# Side-chain replacements in a nanobody modelled against Immunity protein 22

The starting design was a 115-residue nanobody (VHH) that sat against a surface formed mostly by loops of its target, Immunity protein 22 of a polymorphic toxin system from Flavobacteriaceae. All structures and effects on binding described here came from computation rather than experiment.

Target sequence: MDELHLWVGIFSGTEEEFHQLFDLTSFYNSQEGEDFERCGFCKYLNKNSYDNDFIGHVYIENDLQKLLDGLPSDQLTKDVLKYCKNNKLTNPNAMLYYGDEWLDGDSLAKEFEGLKYIGTFDWE

Starting nanobody: QLQLVESGGGLVQAGGSMRLSCAASRNIIDYYLGWHRQAPGKQRELVAKIIDETITYADSVKGRFTISRDNTKNTVYLQMNSLKVEDTAVYYCAARDKVNNDEYWGQGTQVTVSS

Modelled complex:
Amino acid sequence: MDELHLWVGIFSGTEEEFHQLFDLTSFYNSQEGEDFERCGFCKYLNKNSYDNDFIGHVYIENDLQKLLDGLPSDQLTKDVLKYCKNNKLTNPNAMLYYGDEWLDGDSLAKEFEGLKYIGTFDWE
Amino acid sequence: QLQLVESGGGLVQAGGSMRLSCAASRNIIDYYLGWHRQAPGKQRELVAKIIDETITYADSVKGRFTISRDNTKNTVYLQMNSLKVEDTAVYYCAARDKVNNDEYWGQGTQVTVSS
């Protein structure tokens, strides 16, 4: 069963700036061994890249339900909504999920750009 | 490009033991390492993985299987004890580049556990 890592919280920048944290253009344009500017999420993971096929990042102001509707399943949306309410995360504007079996959630900093790492959930 | 070659598979009776080896063509210190398996008609599943100092096992093999590595020989091992018929599968060695997110797989080795 595949697990997703989730982050949710308040990003203080613009929507465009939020999505730019995940831009792999510099990685794809670099030559082997060449220095390049890693994206914000890559720096957080301490990697040159991530698997772009298993990520989602959503920015929506003032609508928690709509923010979480960006998750890949209805059950996951319900689980994360429950987490948010139980932890008094009532006005987040940003959410990120990432599926990678090689990622050790225990080694991650608990906050990324104002988003709290809330652990793993079933992909379902 | 990293090449991985598994060996040590074969036929074994239930309750028996077997050790799989995975020879890597390059220094394995730069990679996260693991073993997966795929039974006929089933999806490939994690068996065990090493991520830096952390070792993780599937629930179905905990206490029976041990993953290890020898960095000087560029080899990953899977010691399998108390084998069960349901352990019958093709076993694959896998590696994930720690930095570039590249993933490499061996061709697999068949393990057959007879009752």

Residues are numbered sequentially along each chain, not by an antibody scheme. Target W102 lay among nanobody residues Y32 of CDR1, I51 of CDR2, and A94 and R96 of CDR3, and formed a hydrogen bond with CDR3 residue E103. Beside it, target D100 formed a salt bridge with nanobody R96. Target E101 was hydrogen-bonded to framework H36 and, through its backbone, to CDR2 residue K49, but also lay near the like charge of nanobody E103. Further along, CDR3 residues K98 to N101 followed the target loop from K47 to Y50.

Each mutant was made from, and compared with, the parent sequence, meaning the best design up to that point.

## 1. R96K

The CDR3 replacement R96K was predicted to leave binding about the same. Lysine still rested against target W102 but lost the salt bridge that arginine made with target D100, suggesting that this ion pair contributed little on balance. R96 was retained.

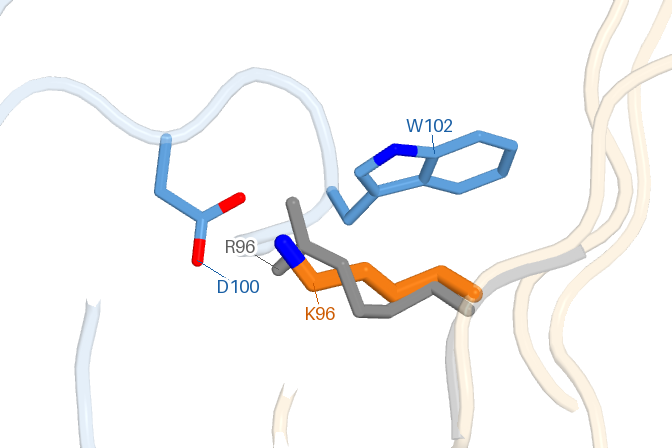
R96K with target D100 and W102, showing the old side chain in gray, the new one in orange and target residues in blue. In every panel, a dashed line is a polar contact in that particular model; the description keeps to bonds found in a majority of the models.

## 2. I51F

I51F, in CDR2, was predicted to impair binding and was not kept. Isoleucine had lain against target W102, whereas the mutant could not be placed reliably on the target. A rigid phenyl ring may have been too bulky for the space beside the tryptophan.

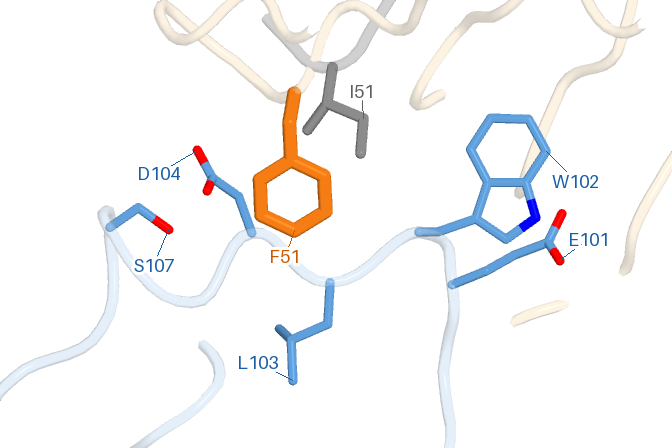
I51F with target E101, W102, L103, D104 and S107.

## 3. R96K/N100H

Combining R96K and N100H in CDR3 gave a predicted loss. In the parent sequence, R96 engaged target D100 and W102, while N100 hydrogen-bonded to target N48 and, through its backbone, to S49. The mutant's binding geometry was uncertain. Because R96K alone had been neutral, the histidine was the likelier cause. Neither replacement was carried forward.

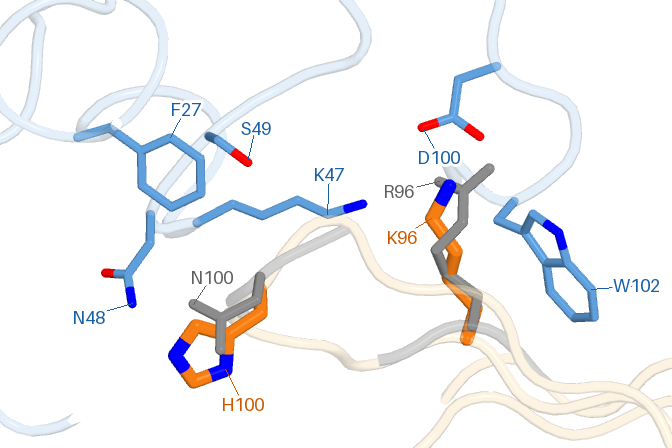
R96K/N100H with target F27, K47, N48, S49, D100 and W102.

## 4. I51N

I51N was expected to reduce affinity, and isoleucine stayed. No dependable model of the complex emerged, but a polar amide is plausibly a poor substitute for hydrocarbon against target W102. Together with I51F, this suggested that the position needed both nonpolar character and a suitable shape.

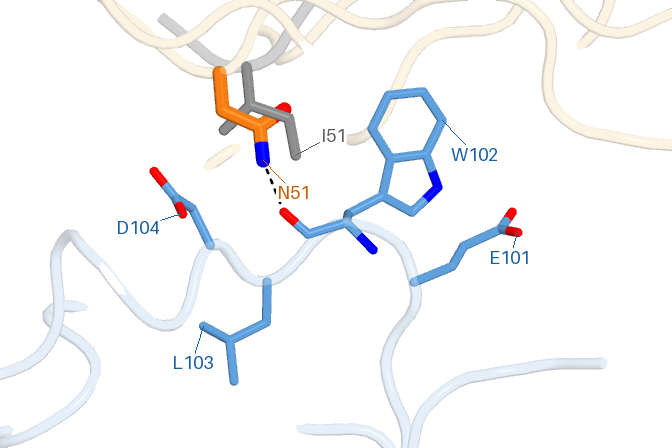
I51N with target E101, W102, L103 and D104.

## 5. N100Y

The N100Y mutant was predicted to diminish binding and was set aside. It exchanged the compact CDR3 amide that hydrogen-bonded to target N48 for a large aromatic group. Its contacts were unresolved, although a tyrosine hydroxyl would probably sit too far from the backbone to reproduce that bond.

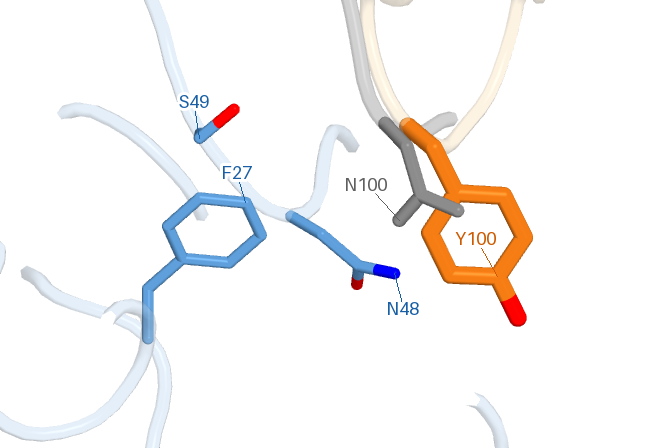
N100Y with target F27, N48 and S49.

## 6. N100S

A predicted loss followed from N100S, leaving the parent sequence unchanged. The bound arrangement was again uncertain. Serine can form hydrogen bonds but is shorter than asparagine and may not have reached target N48. Excess bulk alone therefore could not account for the sensitivity of this position.

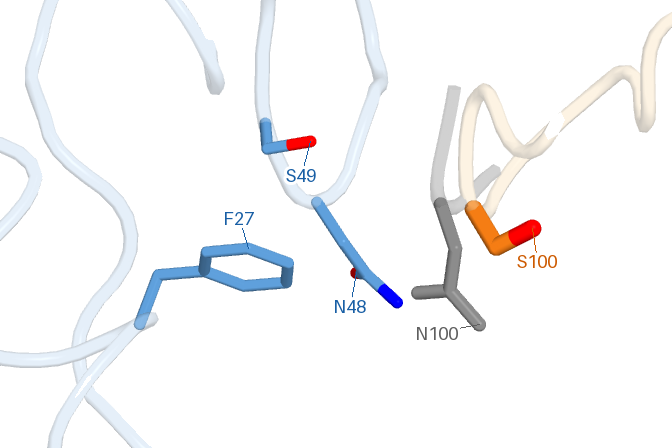
N100S with target F27, N48 and S49.

## 7. N100H

On its own, N100H was predicted to impair binding, in line with mutant 3. Histidine offers a donor and an acceptor, as asparagine does, yet the mutant had no well-defined position on the target. With larger and smaller polar side chains all disfavored, the particular reach and geometry of the amide toward target N48 appeared to matter. N100 was retained.

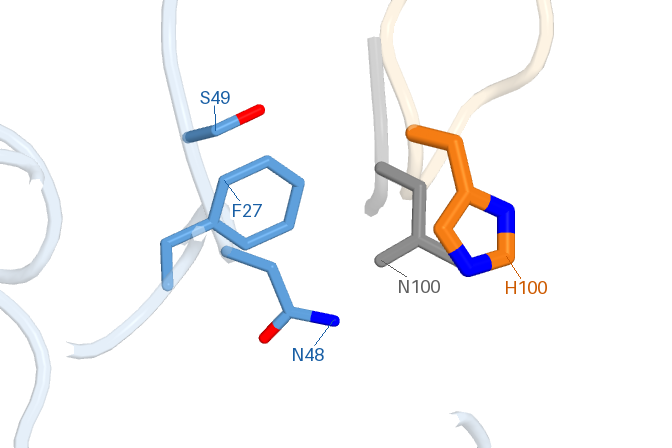
N100H with target F27, N48 and S49.

## 8. T54K

T54K, in CDR2, was expected to enhance affinity. Threonine had only grazed target D104, whereas lysine formed salt bridges with target D104 and D106. Its length and positive charge probably allowed a peripheral position to exploit an acidic patch that had gone largely unused. This mutant became the parent sequence.

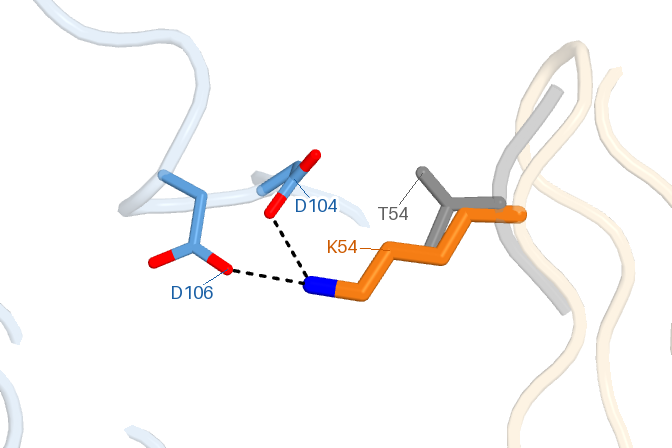
T54K with target D104 and D106.

## 9. L33M

Predicted binding was essentially unchanged by L33M in CDR1. Leucine and methionine each made only marginal contact with target W102, so exchanging one hydrophobic side chain for another of similar size altered little at the interface. The replacement was not adopted.

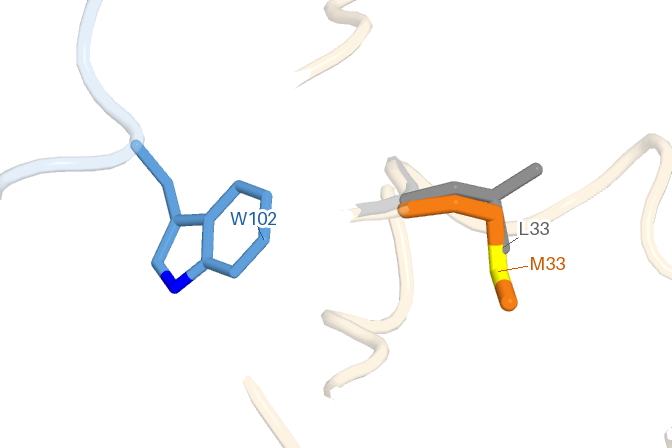
L33M with target W102.

## 10. Y32K/K49R

Y32K/K49R, spanning CDR1 and CDR2, produced a large predicted loss and was discarded. In the parent sequence, Y32 lay against target W102 and K49 donated a hydrogen bond to the backbone of target E101. The mutant yielded no trustworthy bound structure. Lysine removed an aromatic partner of the tryptophan, and the broader arginine group may have fitted poorly despite conserving charge, but these effects could not be separated.

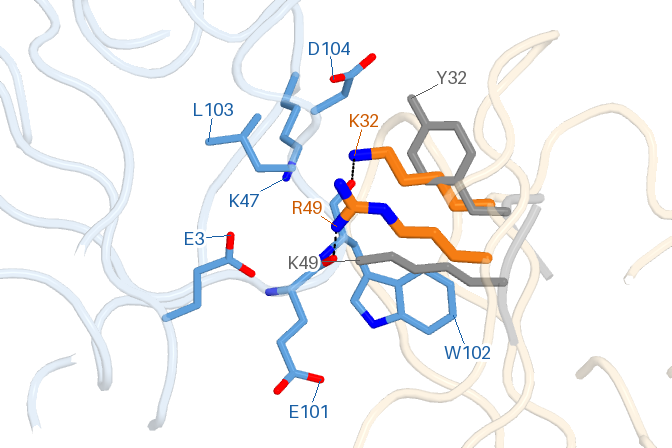
Y32K/K49R with target E3, K47, E101, W102, L103 and D104.

## 11. V99E

The CDR3 replacement V99E was predicted to diminish binding. The main-chain hydrogen bond with target N48 survived, but the close contact that valine made with that residue did not. Glutamate gained no salt bridge in return, so the loss probably reflected poorer packing along the loop. The parent sequence stayed as it was.

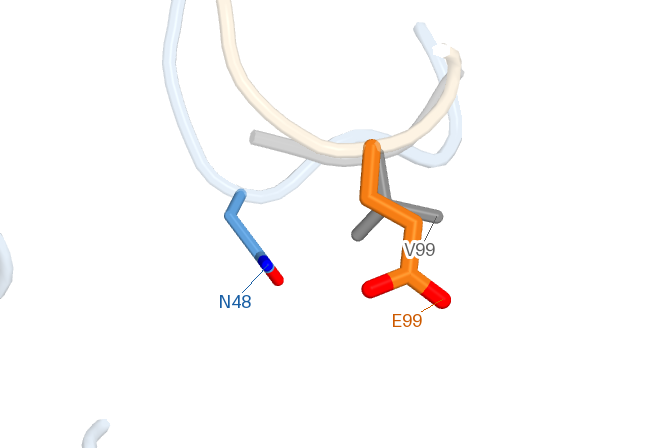
V99E with target N48.

## 12. V99W

V99W was predicted to boost binding. Tryptophan leaned on target N46 where valine had leaned on N48, and its backbone hydrogen-bonded to the main chain of target S49 as well as N48. In contrast to glutamate, the broad indole seemed to supply useful packing surface against this loop.

Other contacts shifted too. Nanobody Y32 gained a hydrogen bond to target K47, and N100 came against target F27 while losing its backbone bond to S49. The bond between framework H36 and target E101 also disappeared. The gain may thus have come partly from a resettling of the interface. V99W joined T54K in the parent sequence.

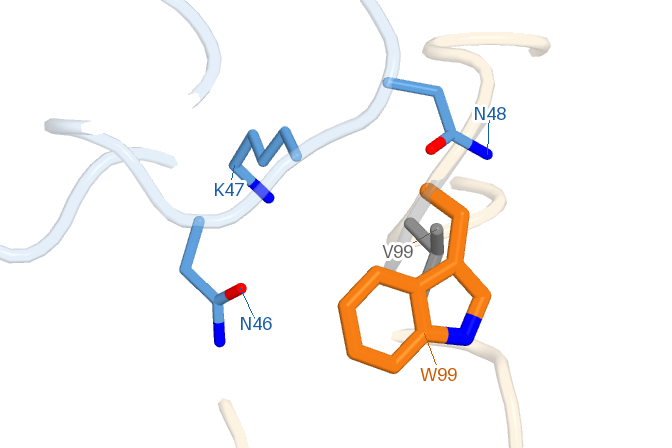
V99W with target N46, K47 and N48.

## 13. L33T/N101A

Pairing L33T in CDR1 with N101A in CDR3 gave a predicted gain. Threonine, like leucine, scarcely reached target W102. N101 had by this stage contacted target Y50 and D51, and alanine kept only the Y50 contact. Elsewhere, nanobody H36 recovered its hydrogen bond to target E101, and W99 lost its packing against target N46.

A methyl group may have suited the Y50 ring without crowding D51, although neither replacement was examined alone and the credit could not be assigned. Both were carried into the parent sequence.

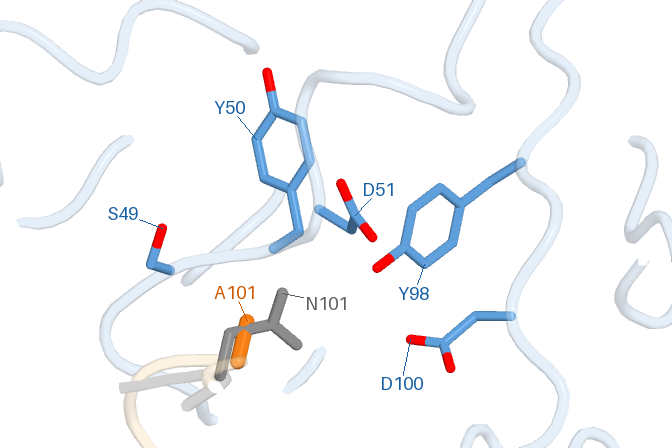
N101A with target S49, Y50, D51, Y98 and D100.

## 14. Y32F/E103A

Y32F/E103A was expected to reduce affinity. Phenylalanine preserved the CDR1 ring against target W102 but lacked the hydroxyl that bonded to target K47. In CDR3, alanine gave up the hydrogen bond between E103 and target W102 and made no persistent contact of its own. Either missing bond, or both, could have accounted for the result. Y32 and E103 were retained.

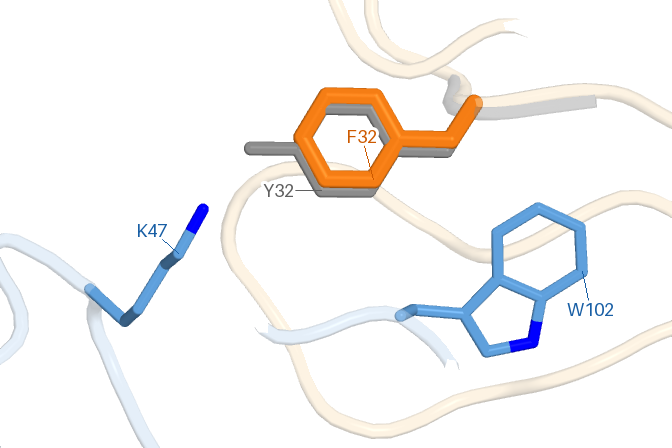
Y32F with target K47 and W102.

## 15. Y32M/G34L

The CDR1 mutant Y32M/G34L was predicted to impair binding severely and was dropped. Y32 had engaged target K47 and W102, while G34 lay at the edge of contact with W102. The new side chains could not be located with confidence. Methionine lacks both the ring and the hydroxyl of tyrosine, and leucine may have filled space that glycine left for the target tryptophan, so either could have been responsible.

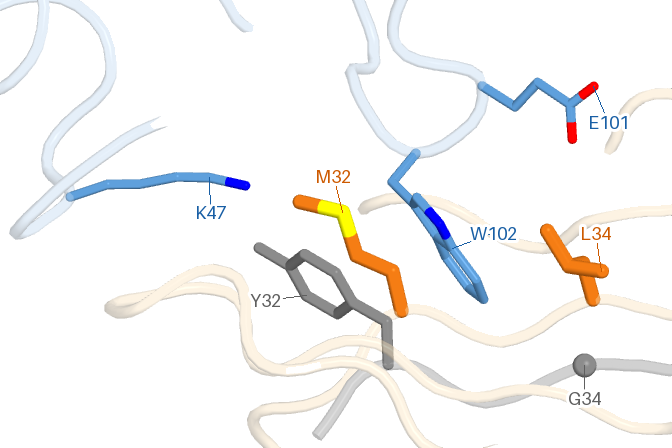
Y32M/G34L with target K47, E101 and W102.

## 16. T33I/K49A

T33I/K49A led to a predicted loss, and neither replacement was kept. Position 33 remained only loosely associated with target W102. K49 had bonded to the backbone of target E101 and, in this parent sequence, also lay along W102, whereas alanine lost the bond and merely brushed the ring. New packing of framework H36 against target E101 and W102 did not compensate. The contacts pointed toward the shortened lysine, although a contribution from T33I could not be excluded.

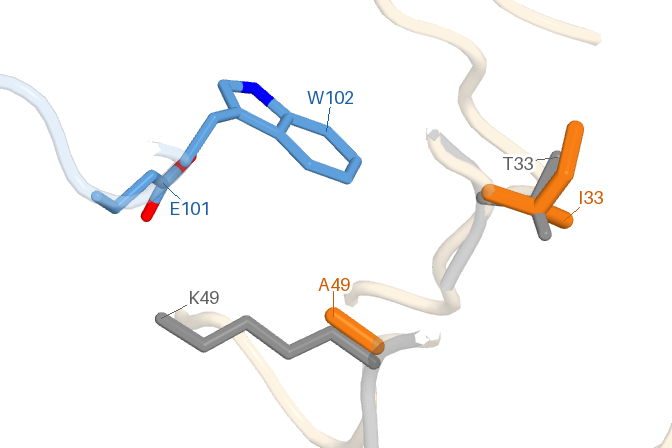
T33I/K49A with target E101 and W102.

## 17. Y32E/N100H

Y32E/N100H was expected to reduce affinity sharply. It altered both parts of the interface, since Y32 had contacted target K47 and W102 and N100 had contacted target F27 and N48. No reliable complex was obtained. N100H had been unfavorable in an earlier parent sequence, and glutamate may have added to the cost by removing an aromatic ring and placing negative charge near an acidic target loop. The mutant was not carried forward.

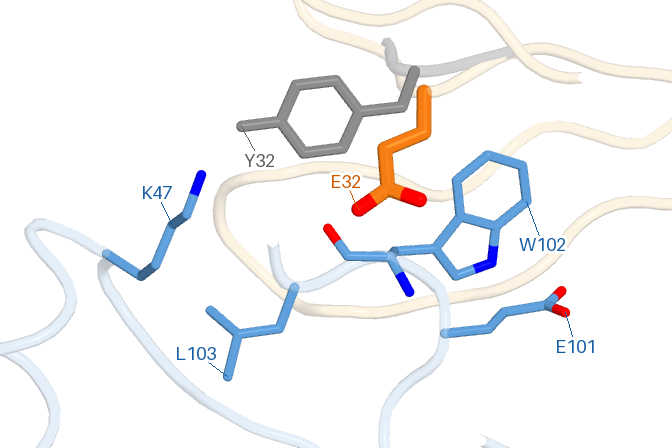
Y32E, overlaid on the pose of the parent sequence, with target K47, E101, W102 and L103.

## 18. A101D

A101D, in CDR3, was predicted to diminish binding greatly. Aspartate kept the contact with target Y50, added one with D51 and made a backbone hydrogen bond to S49, but its carboxylate sat close to that of target D51. Nanobody Y32 also lost its bond to target K47. Charge repulsion probably outweighed the added contacts, consistent with the better showing of designs bearing uncharged asparagine or alanine here. A101 was retained.

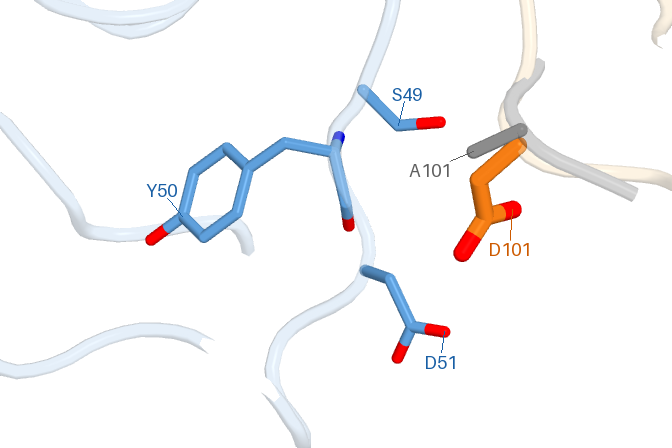
A101D with target S49, Y50 and D51.

## Final design and preferences of the target

The best design in the series was mutant 13, which carried L33T/T54K/V99W/N101A relative to the start. It was predicted to bind far better than the starting nanobody, and its interface was modelled with confidence.

Final nanobody: QLQLVESGGGLVQAGGSMRLSCAASRNIIDYYTGWHRQAPGKQRELVAKIIDEKITYADSVKGRFTISRDNTKNTVYLQMNSLKVEDTAVYYCAARDKWNADEYWGQGTQVTVSS

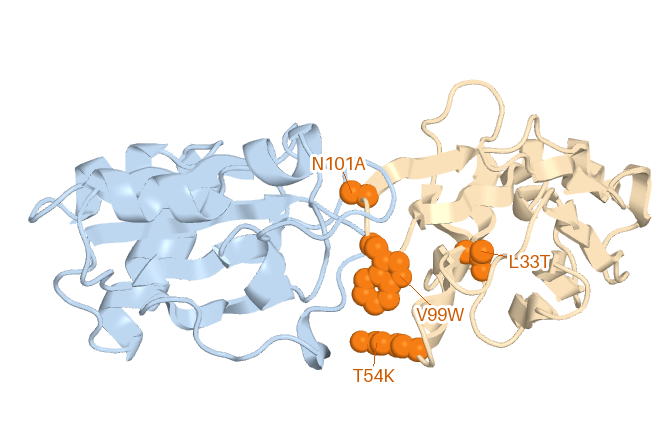
The whole final complex, with the target in pale blue, the nanobody in pale orange and side chains that differ from the start as orange spheres.

The predictions favored a binder that enclosed target W102 closely, with tyrosine at position 32, lysine at 49, a branched aliphatic side chain at 51 and a hydrogen-bond acceptor at 103. Support was most direct for I51, since Y32, K49, E103 and the nearby G34 were changed only in double mutants. R96 also flanked the tryptophan but could be exchanged for lysine, and position 33 tolerated methionine in place of leucine. At the edge of this site, a long, positive side chain at 54 was favored opposite target D104 and D106.

Along the target loop from K47 to D51, the predictions favored backbone hydrogen bonds from CDR3, supported by a large aromatic residue at 99, which rested on target K47 in the final model. Asparagine was preferred at 100, facing target F27 and N48, and a small, uncharged residue at 101 suited target Y50. The changes to avoid were phenylalanine or asparagine at 51, loss of the amide at 100, removal of the groups that held target W102, and acidic side chains at 99 or, above all, at 101 beside target D51.